Antibody Fv variants against a bacterial BolA family regulator

The site on this bacterial BolA family transcriptional regulator posed a mixed chemical problem. It lay mostly on β-strands, where acidic side chains, a lysine and a histidine sat among small nonpolar residues, and it extended to a loop and the acidic C-terminus. A binder had to cover this surface without leaving charges or backbone polar groups stranded away from water.

Target sequence: MDPSKIEKLIKQGLPGCTVDVQTDGQGHYEALVISSEFVGLRSLRRHQLVYQTLDGLVGTDIHALALKTLTPEEQKAAD

Starting Fv: VH: QVQLQQSDAELVKPGASVKISCKASGYTFTNTRIHWVKQKPEQGLEWIGYINPKDGGTKYNEKFKGKATLTADKSSSTAYMQLNSLTSEDSAVYFCKMSISEYWGQGTTLTVSS VL: DIVMTQSQKFMSTSLGNRVSVTCKASQNINNYVAWFQQKPGQSPKTLIYSASNRHSGVPDRFTGSGSGTDFTLTINNVQSEDLAEYFCQQYLRSPRTFGGGTKLEIK

Nothing here was measured: every structure was modelled, and every effect on binding was a computed judgement of the predicted interface. HC and LC mark the antibody's heavy and light chains, each numbered sequentially, and residues without either label belong to the target. Each variant was built on and compared with the reference, the best design up to that point.

Variant 1. HC Thr32Leu with LC Ser56Asn scored far below the reference. HC Thr32, in CDR-H1, had hydrogen bonded to target Gln22, and LC Ser56, in CDR-L2, to target His28. Leucine has no hydroxyl to offer and asparagine places its polar group farther out, so either could have disturbed a bond. The variant could not be placed reliably on the target, and the two effects were not separable.

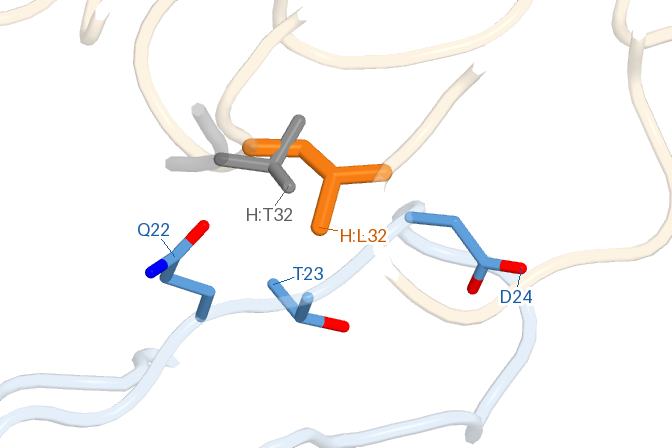
HC Thr32Leu beside target Gln22, Thr23 and Asp24, with the old side chain in gray, the new one in orange and target residues in blue. These views use one predicted model apiece and draw its polar contacts as dashes; the text follows the consensus of the predictions, so the two can differ.

Variant 2. HC Met98Asn was predicted to be very harmful. The methionine, in CDR-H3, had packed against Asp24 in the target loop, and the asparagine variant gave no trustworthy binding geometry. A short, polar amide was probably a poor replacement for a long, flexible nonpolar chain, even next to an acidic residue.

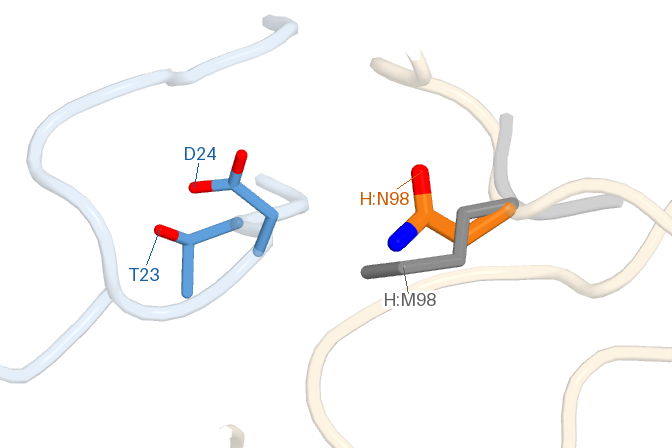
HC Met98Asn with target Thr23 and Asp24.

Variant 3. LC Tyr32Phe ranked much lower than the reference. This CDR-L1 tyrosine had lain against target Lys68 and hydrogen bonded to the backbone of Thr69. With phenylalanine, the docking became uncertain. Since only the hydroxyl had been removed, its bond to the target strand appeared important for holding the Fv in place.

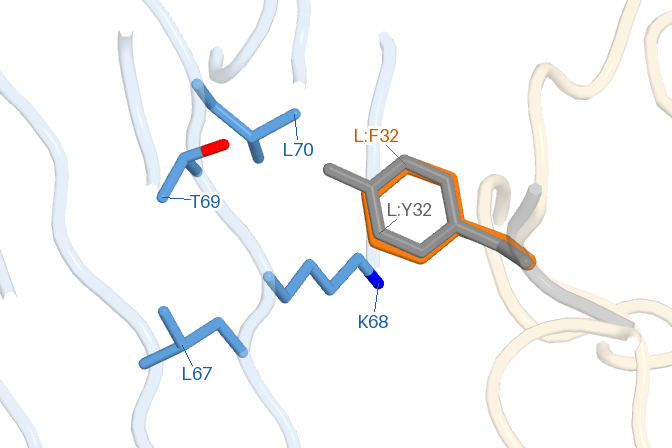
LC Tyr32Phe with target Leu67, Lys68, Thr69 and Leu70.

Variant 4. HC Ile100Phe with LC Arg93Thr scored above the reference. In CDR-H3, HC Phe100 kept the isoleucine's packing on target His28, Tyr29 and Glu30, reached Ala66 as well, and made a backbone hydrogen bond to Glu30. In CDR-L3, LC Arg93 had rested on target Ala77, whereas LC Thr93 rested on Ala78. Target Asp79 traded its salt bridge with LC Arg96 for one with HC Lys59, and LC Arg96 no longer sat close to the like charge of target Lys68. A broad ring plausibly covered the strands better, though neither substitution could be credited alone. Both were carried forward in the new reference.

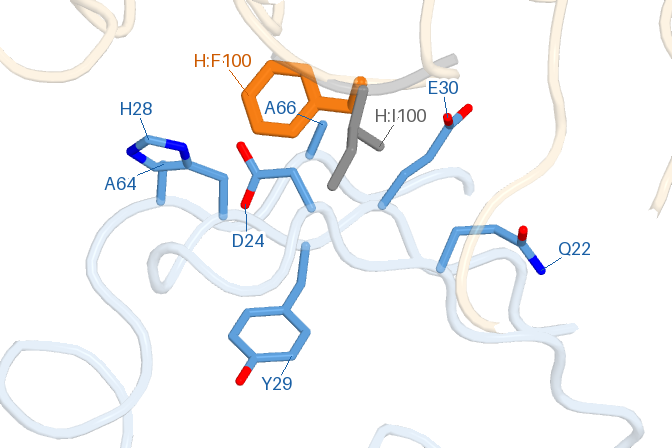
HC Ile100Phe with target Gln22, Asp24, His28, Tyr29, Glu30, Ala64 and Ala66.

Variant 5. For HC Asn31Pro with LC Leu92Gly, predicted affinity was much lower. HC Asn31, in CDR-H1, had packed on target Pro3 and Thr23 and paired backbone to backbone with Thr23. LC Leu92, in CDR-L3, had bonded through its backbone to target Lys68. No dependable model of the complex emerged. Proline restricts a backbone and removes its NH, while glycine loosens it, so either might have upset these main-chain bonds.

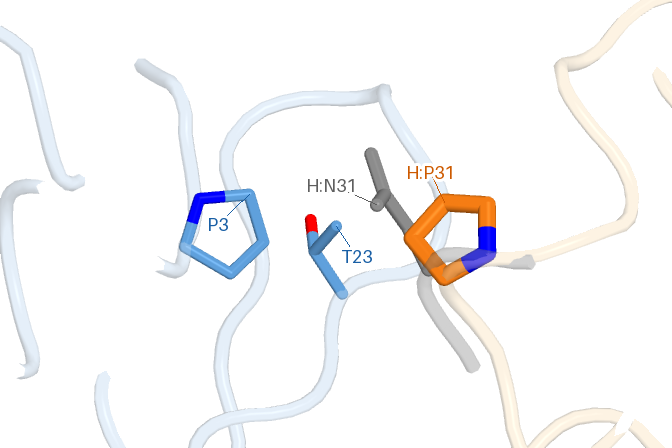
HC Asn31Pro with target Pro3 and Thr23.

Variant 6. LC Tyr32Leu with LC His55Arg was predicted to be strongly harmful. Leucine lacked both the ring that had lain on target Lys68 and the hydroxyl that had reached the Thr69 backbone. LC His55, in CDR-L2, had only grazed target His28. The binding mode was unresolved. Losing the tyrosine could have been enough, given variant 3, so little was learned about the arginine.

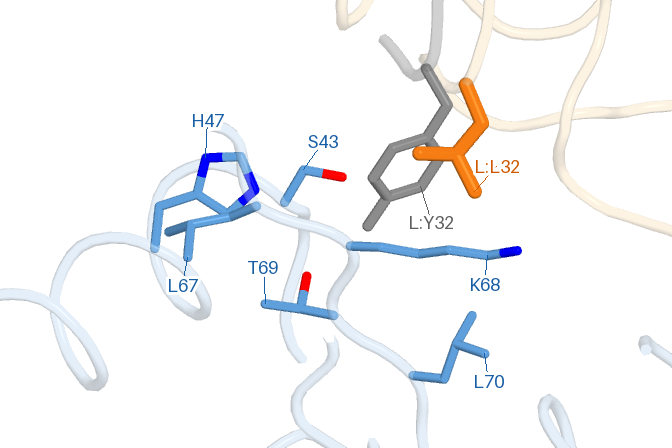
LC Tyr32Leu with target Ser43, His47, Leu67, Lys68, Thr69 and Leu70.

Variant 7. HC Phe100Asn scored far below the reference. The phenylalanine had spanned target His28, Tyr29, Glu30 and Ala66, but asparagine packed only on Glu30, and the backbone hydrogen bond to that residue was gone. The small amide apparently left uncovered a patch that suited a large nonpolar side chain.

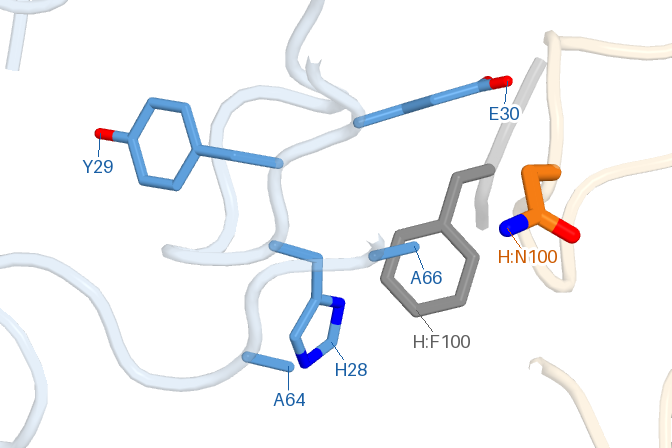
HC Phe100Asn with target His28, Tyr29, Glu30, Ala64 and Ala66.

Variant 8. LC Tyr49Met ranked lower than the reference. This framework tyrosine had packed on target Ala66, while methionine held no lasting contact with the target. LC Arg96 also came back near target Lys68. A rigid, flat ring probably covered the small alanine more dependably than a flexible chain could.

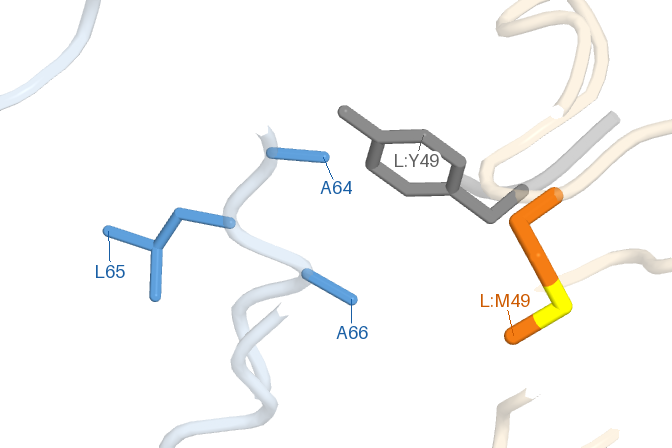
LC Tyr49Met with target Ala64, Leu65 and Ala66.

Variant 9. HC Gly26Leu gave a much lower predicted affinity. The CDR-H1 glycine had just brushed target Gln26, and leucine found no stable contact. Elsewhere, the salt bridge from HC Lys59 to target Asp79 was lost and LC Arg96 approached target Lys68. The local contacts did not explain so large a drop, although the loop may have needed a backbone shape that favors glycine.

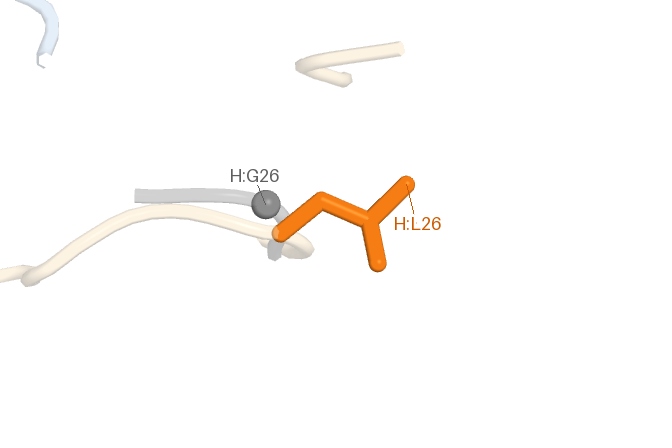
HC Gly26Leu, with no target residue near enough to be drawn.

Variant 10. LC Tyr32Phe, now made on the reference from variant 4, again ranked far lower. The tyrosine had still been packing on target Lys68 and bonding to the Thr69 backbone, and without its hydroxyl the Fv once more had no well-defined placement. The substitutions gained since variant 3 evidently did not compensate.

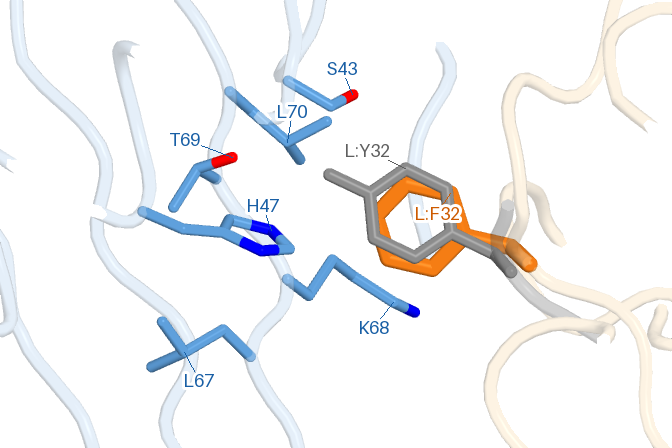
LC Tyr32Phe with target Ser43, His47, Leu67, Lys68, Thr69 and Leu70.

Variant 11. LC Tyr91Trp was predicted to be helpful. The CDR-L3 tyrosine had contributed a backbone hydrogen bond to target Lys68. Tryptophan kept that bond and added packing along Ala66, Leu67 and Lys68. The larger ring system likely filled space over this strand, enough to outweigh the renewed closeness of LC Arg96 to target Lys68. This variant became the reference.

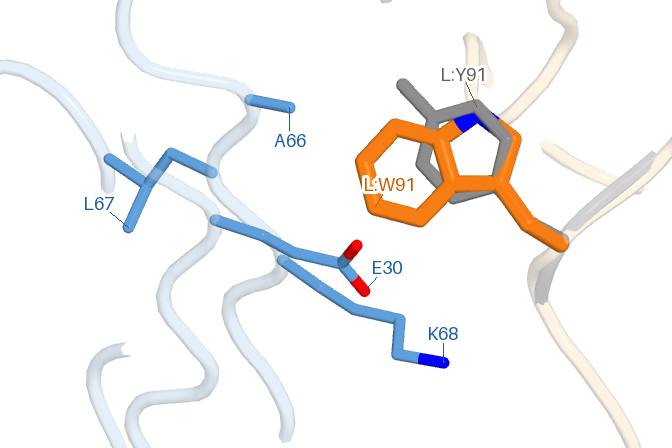
LC Tyr91Trp with target Glu30, Ala66, Leu67 and Lys68.

Variant 12. HC Thr32Ser scored about level with the reference and was not kept. In this background the threonine only skimmed target Gln22 and Thr23, and serine did the same. HC Ser99 shifted from hydrogen bonding with target Gln22 to packing against it. The threonine methyl group seemed to matter little.

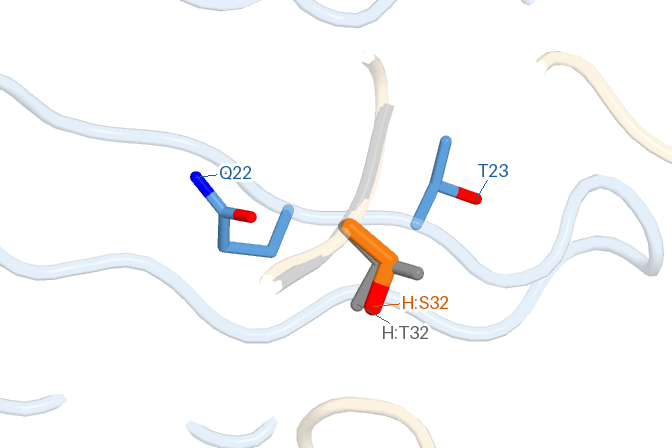
HC Thr32Ser with target Gln22 and Thr23.

Variant 13. With HC Phe100Lys, predicted affinity fell far below that of the reference. Lysine packed on target Glu30 and formed a salt bridge with it, but gave up the ring's contacts with His28, Tyr29, Ala64 and Ala66 and the backbone bond to Glu30. HC Ser101 also lost a hydrogen bond to target Asp24. The new ion pair apparently could not repay the loss of broad packing.

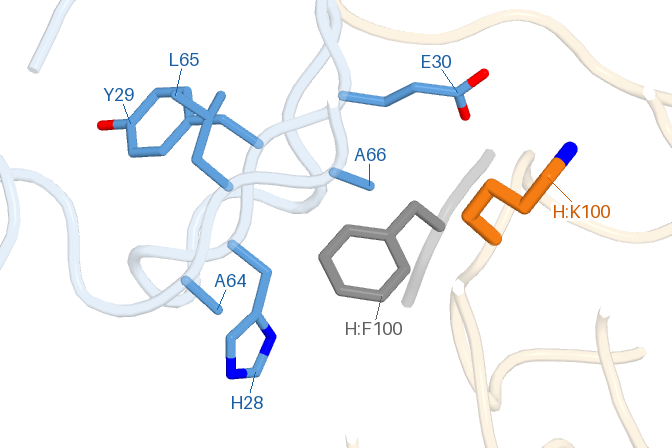
HC Phe100Lys with target His28, Tyr29, Glu30, Ala64, Leu65 and Ala66.

Variant 14. HC Ser99Asp with HC Phe100Leu ranked far lower than the reference. HC Ser99 had hydrogen bonded to target Gln22, whereas the aspartate pressed against Glu30, placing acid beside acid. HC Leu100 retained only the packing on target Glu30. Charge repulsion and reduced coverage were both plausible causes, and their shares were unknown.

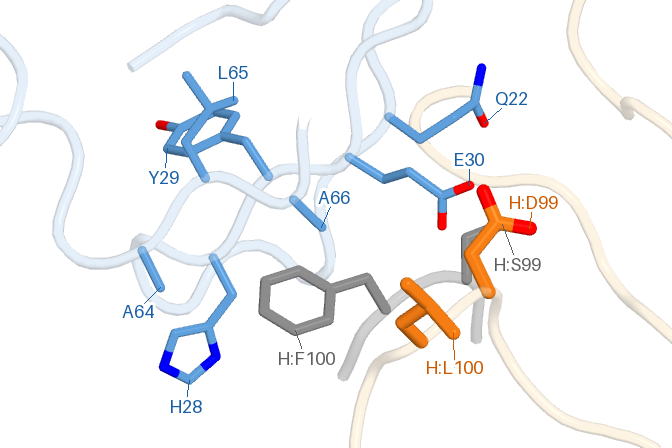
HC Ser99Asp and HC Phe100Leu with target Gln22, His28, Tyr29, Glu30, Ala64, Leu65 and Ala66.

Variant 15. HC Tyr103Arg with LC Tyr32His was predicted to be very harmful. HC Tyr103, at the end of CDR-H3, had packed on target Asp24 and Gln26. Arginine made no persistent contact despite the nearby acid, and HC Tyr27 came to rest on Asp24. LC His32 stayed against target Lys68 but bonded to the backbone of Leu67 instead of Thr69, perhaps because of its shorter reach. Either substitution could have caused the drop.

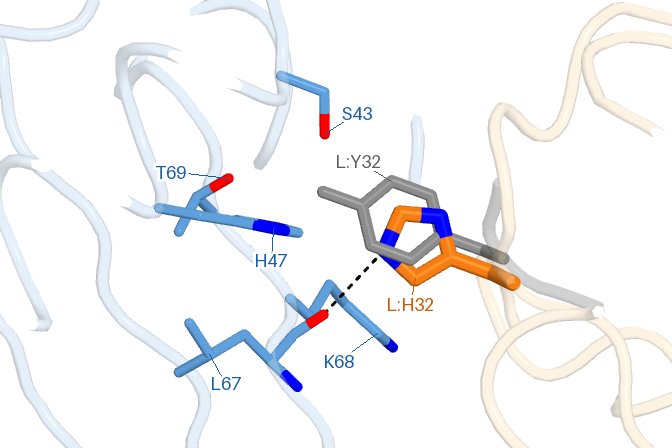
LC Tyr32His with target Ser43, His47, Leu67, Lys68 and Thr69.

Variant 16. LC His55Phe was predicted to be harmless but brought no gain, so the reference stood. Both rings packed on target His28, while LC Tyr49 lost a contact with target Leu65. The position seemed to use the flat shape of histidine more than its polar nitrogens.

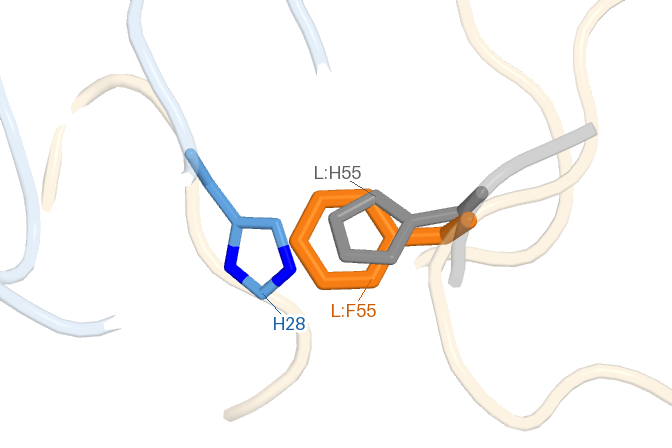
LC His55Phe with target His28.

Variant 17. LC Ser94Trp scored above the reference and replaced it. The CDR-L3 serine had only lightly touched target Ala78, whereas the tryptophan residue formed a main-chain hydrogen bond with the Ala78 backbone. LC Arg96 lost its salt bridge to target Glu30. Because the new bond did not involve the indole, the bulky side chain may have helped indirectly, by settling the loop against the target's C-terminal end.

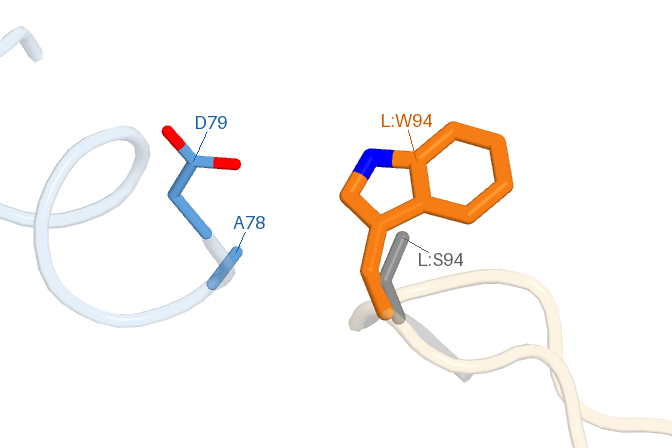
LC Ser94Trp with target Ala78 and Asp79.

Variant 17 was the best design overall, carrying HC Ile100Phe, LC Tyr91Trp, LC Arg93Thr and LC Ser94Trp. It ranked far higher than the starting Fv, and its interface was predicted with confidence.

Final Fv: VH: QVQLQQSDAELVKPGASVKISCKASGYTFTNTRIHWVKQKPEQGLEWIGYINPKDGGTKYNEKFKGKATLTADKSSSTAYMQLNSLTSEDSAVYFCKMSFSEYWGQGTTLTVSS VL: DIVMTQSQKFMSTSLGNRVSVTCKASQNINNYVAWFQQKPGQSPKTLIYSASNRHSGVPDRFTGSGSGTDFTLTINNVQSEDLAEYFCQQWLTWPRTFGGGTKLEIK

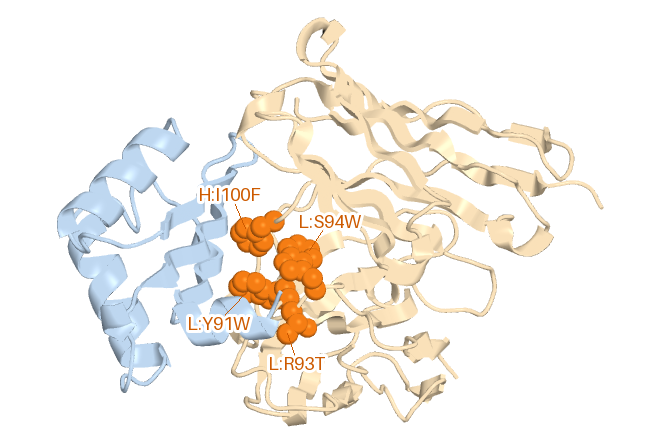
The final complex, with the target in pale blue, the binder in pale orange and the side chains that differ from the start as orange spheres.

For this target, the predictions favored aromatic coverage of the strands: phenylalanine at HC 100 over target His28 to Glu30 and Ala66, tryptophan at LC 91 along Ala66 to Lys68, and tyrosine at LC 49 on Ala66. At LC 32 they favored tyrosine, with a ring for target Lys68 and a hydroxyl for the Thr69 backbone. They also favored methionine at HC 98 against target Asp24, glycine at HC 26, and tryptophan at LC 94, whose backbone met target Ala78.

The best model also held salt bridges from HC Arg33 to target Asp20 and from HC Lys59 to Asp79, and backbone bonds from HC Asn31 to Thr23 and from LC Leu92 to Lys68, though none was tested in isolation. Serine was tolerated at HC 32, as was phenylalanine at LC 55. The predictions argued against removing the LC Tyr32 hydroxyl, against asparagine at HC 98, and against trading the ring at HC 100 for a polar or charged side chain, even one able to pair with target Glu30. With less certainty, since those substitutions came in pairs, they disfavored an acid at HC 99, arginine at HC 103, proline at HC 31 and glycine at LC 92.